Our target was a lytic transglycosylase domain-containing protein from Pigmentiphaga aceris, possibly just one domain of it: MPLLLLATLCPLAAQAYCWNEAADRYRINPVVLQSIGQHESGLKATAINRNQNGSVDIGVMQINSVHFPELQSYGITPTALWEPCTNIMVGAFLLAKSIRKYGNTWEAVGAYHSRTPNLKERYALQVYRVFSRQEQRPRTISRPPANPSARSQSASNNR

We began with this 65-residue minibinder: MLNISEVLEQLDKAFKLSPEEKEQIRKAFAEFVEVASGAKSSEEKEEAYFKFMFAIAEILQRKEK

The site combined helical residues of the target, including Phe68, Pro78, Thr79 and Trp82, with strand residues such as Ile48, Arg50, Val56 and Ile58, and loop residues such as Thr46 and Thr77. The binder met it with helices 1 and 3. All the structures and effects we will discuss were computed, not measured. Each mutant was compared with the best design so far, the incumbent.

## Leu2Gln with Phe15Ile

The binder's Leu2, in a loop, only grazed the target's Thr79, while Phe15 in helix 1 rested against Ala45, Thr46 and Trp82. Swapped into the starting design, Leu2Gln and Phe15Ile were predicted to impair binding severely. No reliable binding arrangement emerged. Losing the broad aromatic ring was a plausible cause, but the two mutations could not be separated.

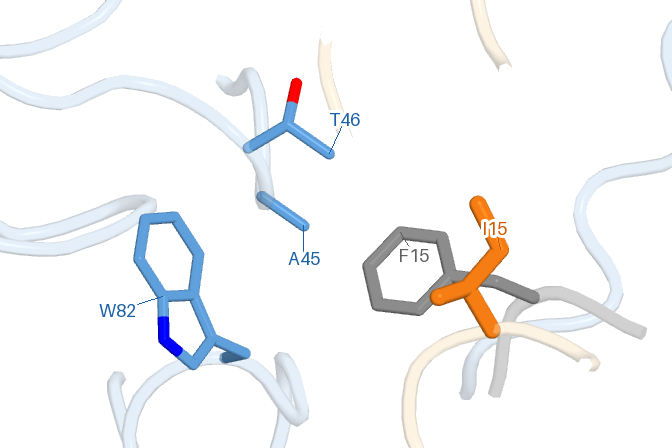
Phe15Ile beside the target's Ala45, Thr46 and Trp82, with the old side chain gray, the new one orange and target residues blue. In every panel, a dashed line is a polar contact in that particular model; the text counts only contacts that most of the models share.

## Phe54Leu

In helix 3, the binder's Phe54 lay across the target's Ile48, Arg50 and Val56. Phe54Leu was a large predicted loss for binding. Leucine reached only Ile48, and the binder's Phe50 shifted from Ser65 and Phe68 toward Ile48 and Arg50. Spanning these strands apparently took a flat ring.

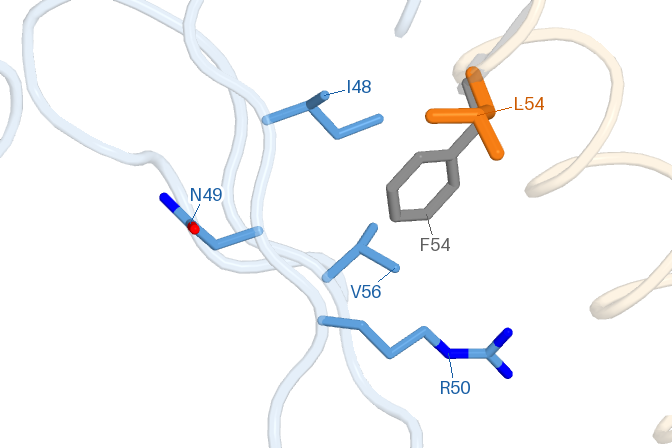
Phe54Leu with the target's Ile48, Arg50 and Val56.

## Gln10Asp with Phe54Val

Here the same ring became valine, and the binder's Gln10, which brushed the target's Thr79 and Ala80, became aspartate. This mutant was predicted to bind less tightly than the incumbent. Asp10 hydrogen-bonded to Thr77, Thr79 and the Ala80 backbone, but Val54 hardly reached Ile48. The lost packing may have outweighed the new bonds.

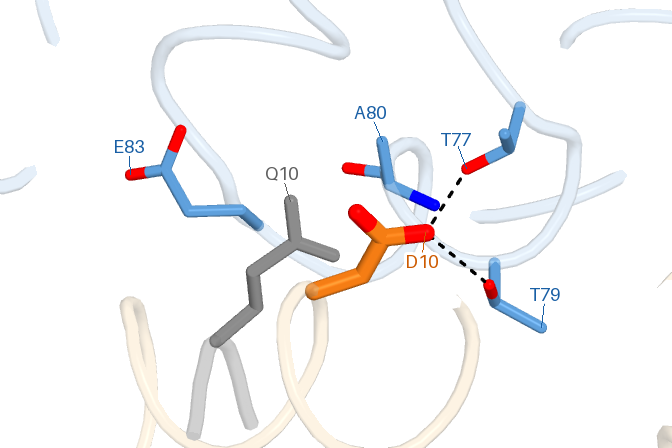
Gln10Asp with the target's Thr77, Thr79, Ala80 and Glu83.

## Leu2Ala

Leu2Ala shortened the binder residue that skimmed the target's Thr79. Next to the incumbent, it bound about equally well in the prediction. Alanine settled against Thr77, suggesting that leucine's bulk contributed little. We kept the starting design.

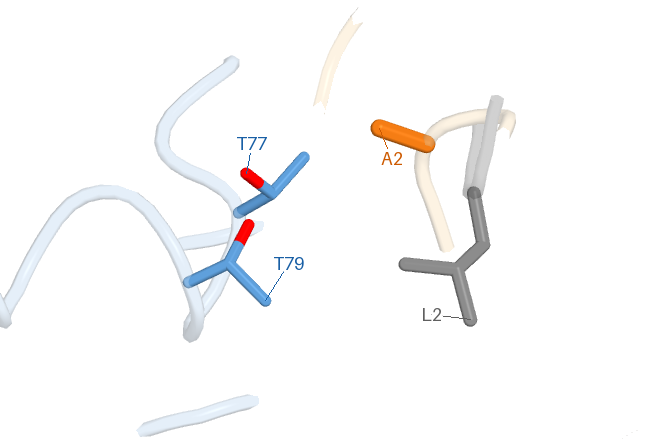
Leu2Ala with the target's Thr77 and Thr79.

## Met53Ile

The binder's Met53 nestled among the target's Ile58, Pro78, Thr79 and Trp82. With Met53Ile, engagement was expected to be impaired. Isoleucine held Ile58 and Trp82 but missed Pro78 and Thr79, probably because its short, branched chain lacked methionine's flexible reach.

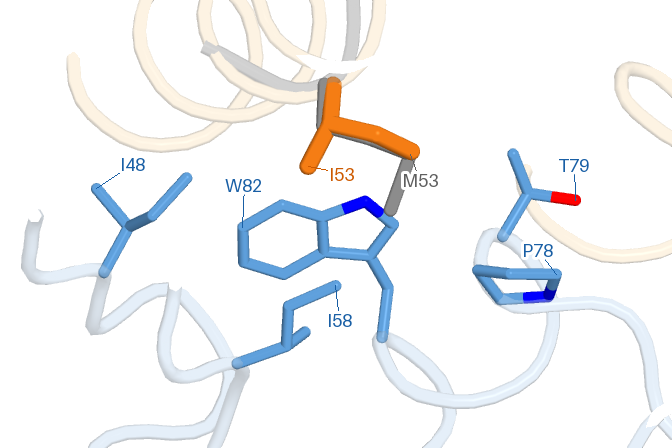
Met53Ile among the target's Ile58, Pro78, Thr79 and Trp82.

## Phe15Ile with Gln61Arg

This mutant replaced the binder's Phe15, on the target's Ala45, Thr46 and Trp82, and Gln61, which hydrogen-bonded to the Thr46 backbone. Its computed binding was far weaker than the incumbent's, and it could not be placed reliably. Both mutants carrying Phe15Ile had now behaved this way, which cast suspicion on that mutation without isolating it.

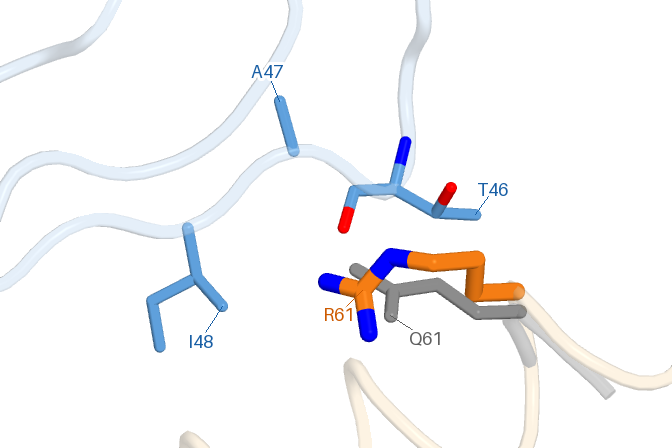
Gln61Arg, laid onto the earlier design's pose, near the target's Thr46, Ala47 and Ile48.

## Leu60Glu

The binder's Leu60 pressed against the target's Thr46 and Trp82. Introduced into the incumbent, Leu60Glu sharply impaired predicted binding. The complex had no dependable arrangement. A carboxylate there would probably have to shed water with no positive partner to compensate.

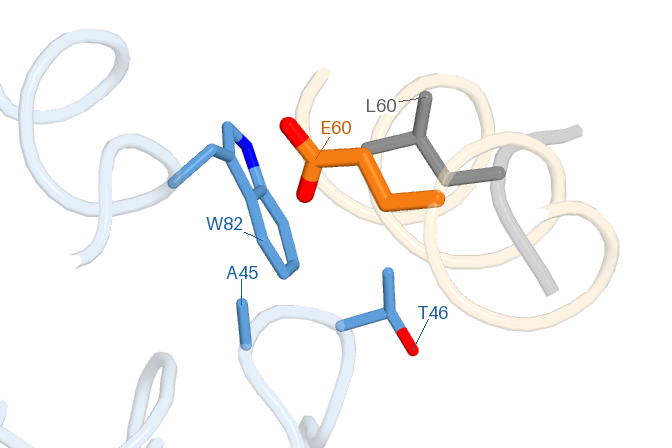
Leu60Glu, laid onto the earlier design's pose, near the target's Ala45, Thr46 and Trp82.

## Gln10Tyr

The binder's Gln10 made only glancing contact with the target's Thr79 and Ala80. Gln10Tyr was a predicted loss for binding. The ring leaned on Ala80, while the binder's Met53 lost Pro78, so the added bulk may have disturbed packing nearby.

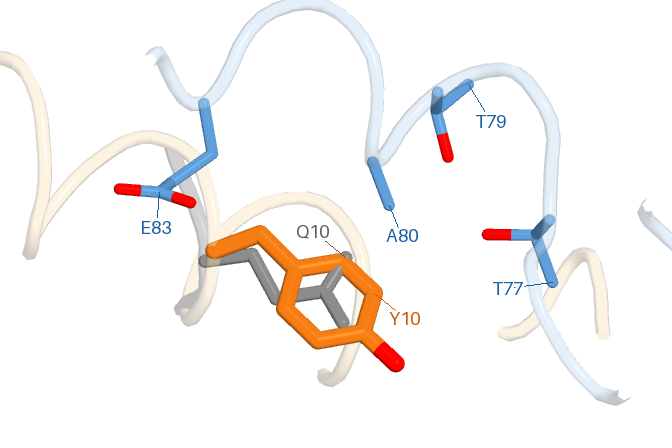
Gln10Tyr with the target's Thr77, Thr79, Ala80 and Glu83.

## Phe50Ile with Arg62Ala

The binder's Phe50 touched the target's Val56, Ser65 and Phe68, whereas Arg62 had no lasting contact. With Phe50Ile and Arg62Ala, the binder was predicted to bind more tightly, and this became the incumbent. Ile50 kept only Val56, Ala62 made no lasting contact either, and the binder's Phe52 gained Thr79. Perhaps the helix seated better, but the contacts did not clearly explain the gain, and neither mutation could claim it alone.

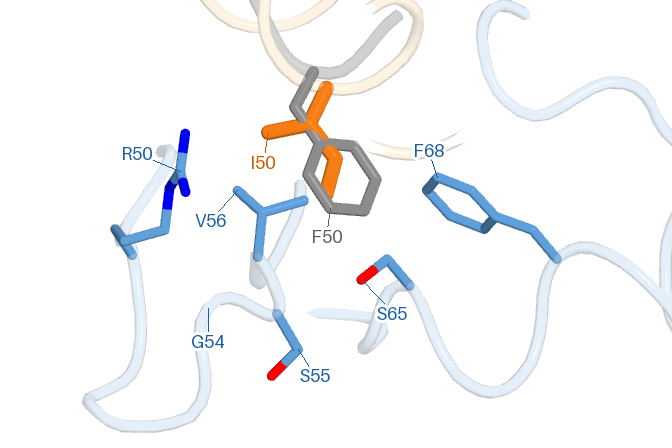
Phe50Ile with the target's Arg50, Val56, Ser65 and Phe68.

## Glu20Asp with Gln61Arg

The binder's Glu20, in helix 2, had no persistent target contact, and Gln61 bonded to the backbone of the target's Thr46. Beside the new incumbent, the Glu20Asp and Gln61Arg mutant bound far worse in the prediction. Arg61 preserved that bond, Asp20 stayed off the interface, and the binder's Glu64 lost its packing on Thr46. So small a change in contacts left the drop largely unexplained.

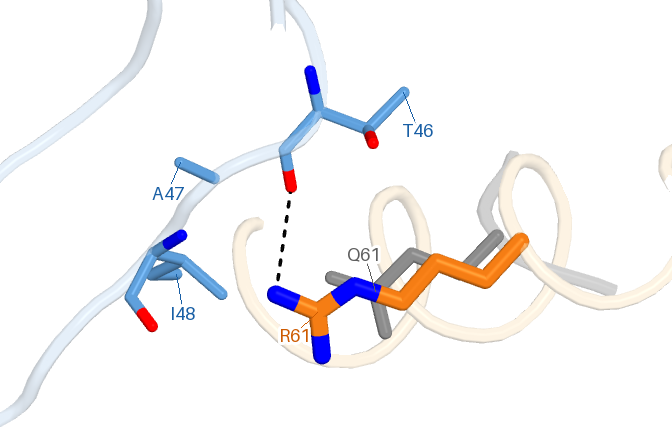
Gln61Arg with the target's Thr46, Ala47 and Ile48.

## Ala14His with Gln61Val

The binder's Ala14 sat against the target's Glu83, with Gln61 still bonded to Thr46. Given Ala14His and Gln61Val, engagement was expected to weaken. His14 touched Pro84 instead, Val61 scarcely met Thr46, and the binder's Phe15 lost Ala45. Either histidine's bulk or valine's inability to make the side-chain hydrogen bond could have been responsible.

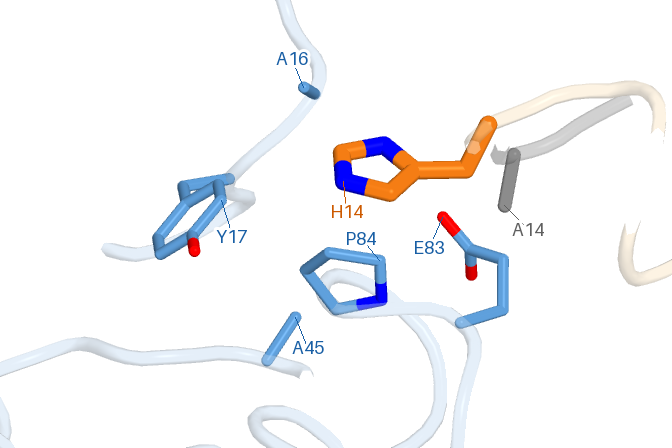
Ala14His with the target's Ala45, Glu83 and Pro84.

## Tyr49Leu

In helix 3, the binder's Tyr49 rested on the target's Pro78. Tyr49Leu was predicted to bind more strongly, and it became the incumbent. Leucine reached both Phe68 and Pro78, apparently fitting that nonpolar patch better. Elsewhere, the binder's Leu2 packed against Thr79, Gln10 bonded to Thr77, and Ile50 met the target's Arg50.

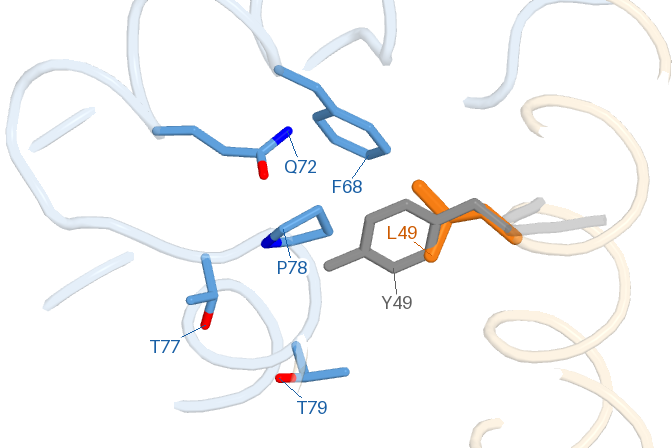
Tyr49Leu with the target's Phe68, Pro78 and Thr79.

## Leu49Ala

The binder's new Leu49 bridged the target's Phe68 and Pro78. Swapped into the incumbent, Leu49Ala greatly impaired predicted binding. Alanine held neither residue, and the recent packing gains of the binder's Leu2 and Ile50 disappeared. Leucine's advantage over tyrosine therefore seemed to lie in fit rather than smallness.

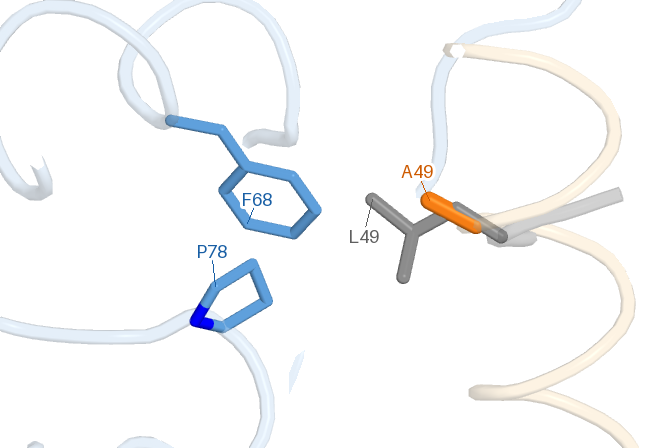
Leu49Ala with the target's Phe68 and Pro78.

## Phe54Tyr with Leu60Ile

The binder's Phe54 covered the target's Ile48, Arg50 and Val56, and Leu60 met Thr46 and Trp82. Together, Phe54Tyr and Leu60Ile were roughly neutral for predicted binding, so the incumbent stayed. Both retained their packing, and Tyr54 added a hydrogen bond to the Arg50 backbone. Preserving a ring and a nonpolar side chain seemed sufficient.

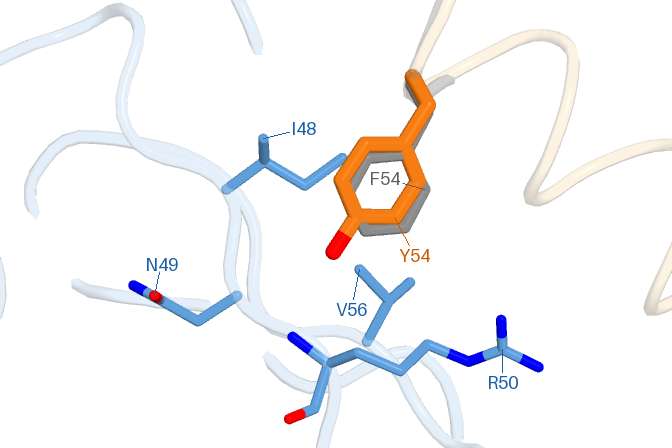
Phe54Tyr, from the double mutant, with the target's Ile48, Arg50 and Val56.

## Phe54Tyr

This time the binder's ring over the target's Ile48, Arg50 and Val56 was changed alone. Phe54Tyr was predicted to bind about as tightly as the incumbent and was not kept. The backbone bond to Arg50 returned without clear benefit, perhaps because it merely replaced bonds to water. By comparison, Leu60Ile also looked close to neutral.

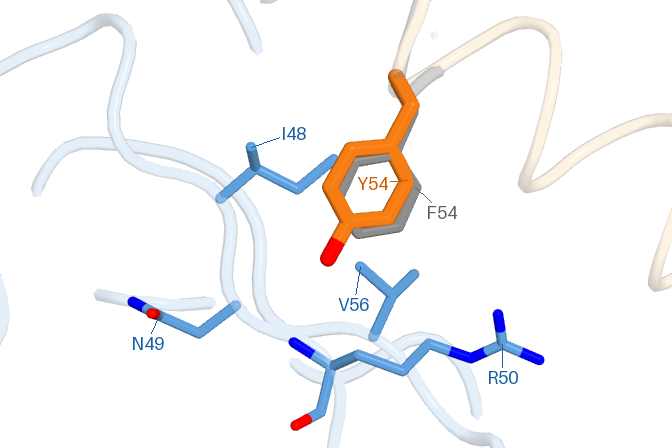
Phe54Tyr alone, with the target's Ile48, Arg50 and Val56.

## Met53Tyr

The binder's Met53 still lay among the target's Ile58, Pro78, Thr79 and Trp82. Next to the incumbent, Met53Tyr bound far worse in the prediction. Tyrosine kept Ile58 and Pro78 and gained Phe68, but gave up Thr79 and Trp82. The binder's Leu49 lost Phe68, and Leu2 lost Thr77 and Thr79. Like isoleucine, the rigid ring apparently could not follow this pocket's shape.

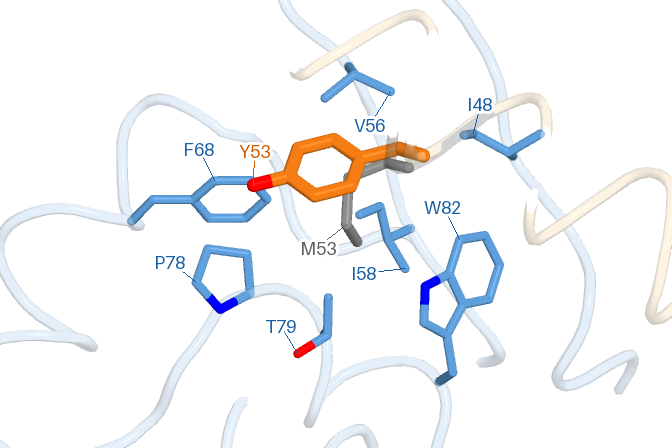
Met53Tyr among the target's Ile58, Phe68, Pro78, Thr79 and Trp82.

## What the target wanted

The best design carried Tyr49Leu, Phe50Ile and Arg62Ala, and was predicted to bind far better than the start, with a confidently modelled interface: MLNISEVLEQLDKAFKLSPEEKEQIRKAFAEFVEVASGAKSSEEKEEALIKFMFAIAEILQAKEK

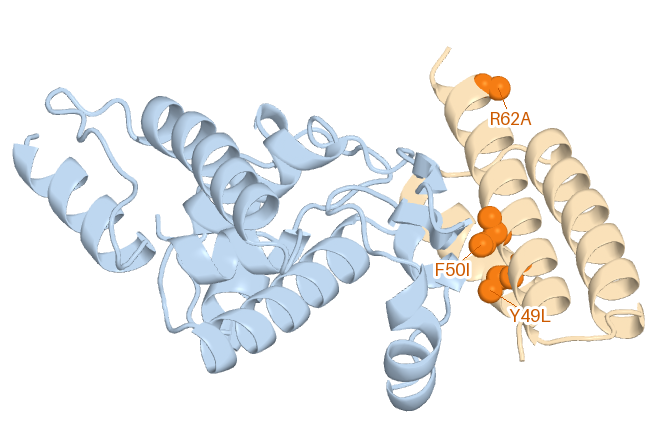
The final complex, with the target pale blue, the binder pale orange and the side chains that differ from the start as orange spheres.

The predictions favored closely fitted nonpolar side chains along the binder's helix 3: leucine at 49 for the target's Phe68 and Pro78, flexible methionine at 53 between Ile58 and Trp82, an aromatic ring at 54 over Ile48, Arg50 and Val56, and leucine or isoleucine at 60 against Thr46 and Trp82. Isoleucine at 50 was favored in company with alanine at 62.

On less direct evidence, they also favored keeping the binder's Phe15 and Gln61 near the target's Thr46. The salt bridge from the binder's Glu47 to the target's Arg50 persisted but went untested, as did the packing of the binder's Leu11, Ile56 and Ala57 around Trp82.

In the binder, the predictions argued against alanine at 49, a branched or aromatic replacement at 53, smaller aliphatic residues at 54, a negative charge at 60 and a bulky ring at 10. Well-matched packing appeared to matter more than extra hydrogen bonds.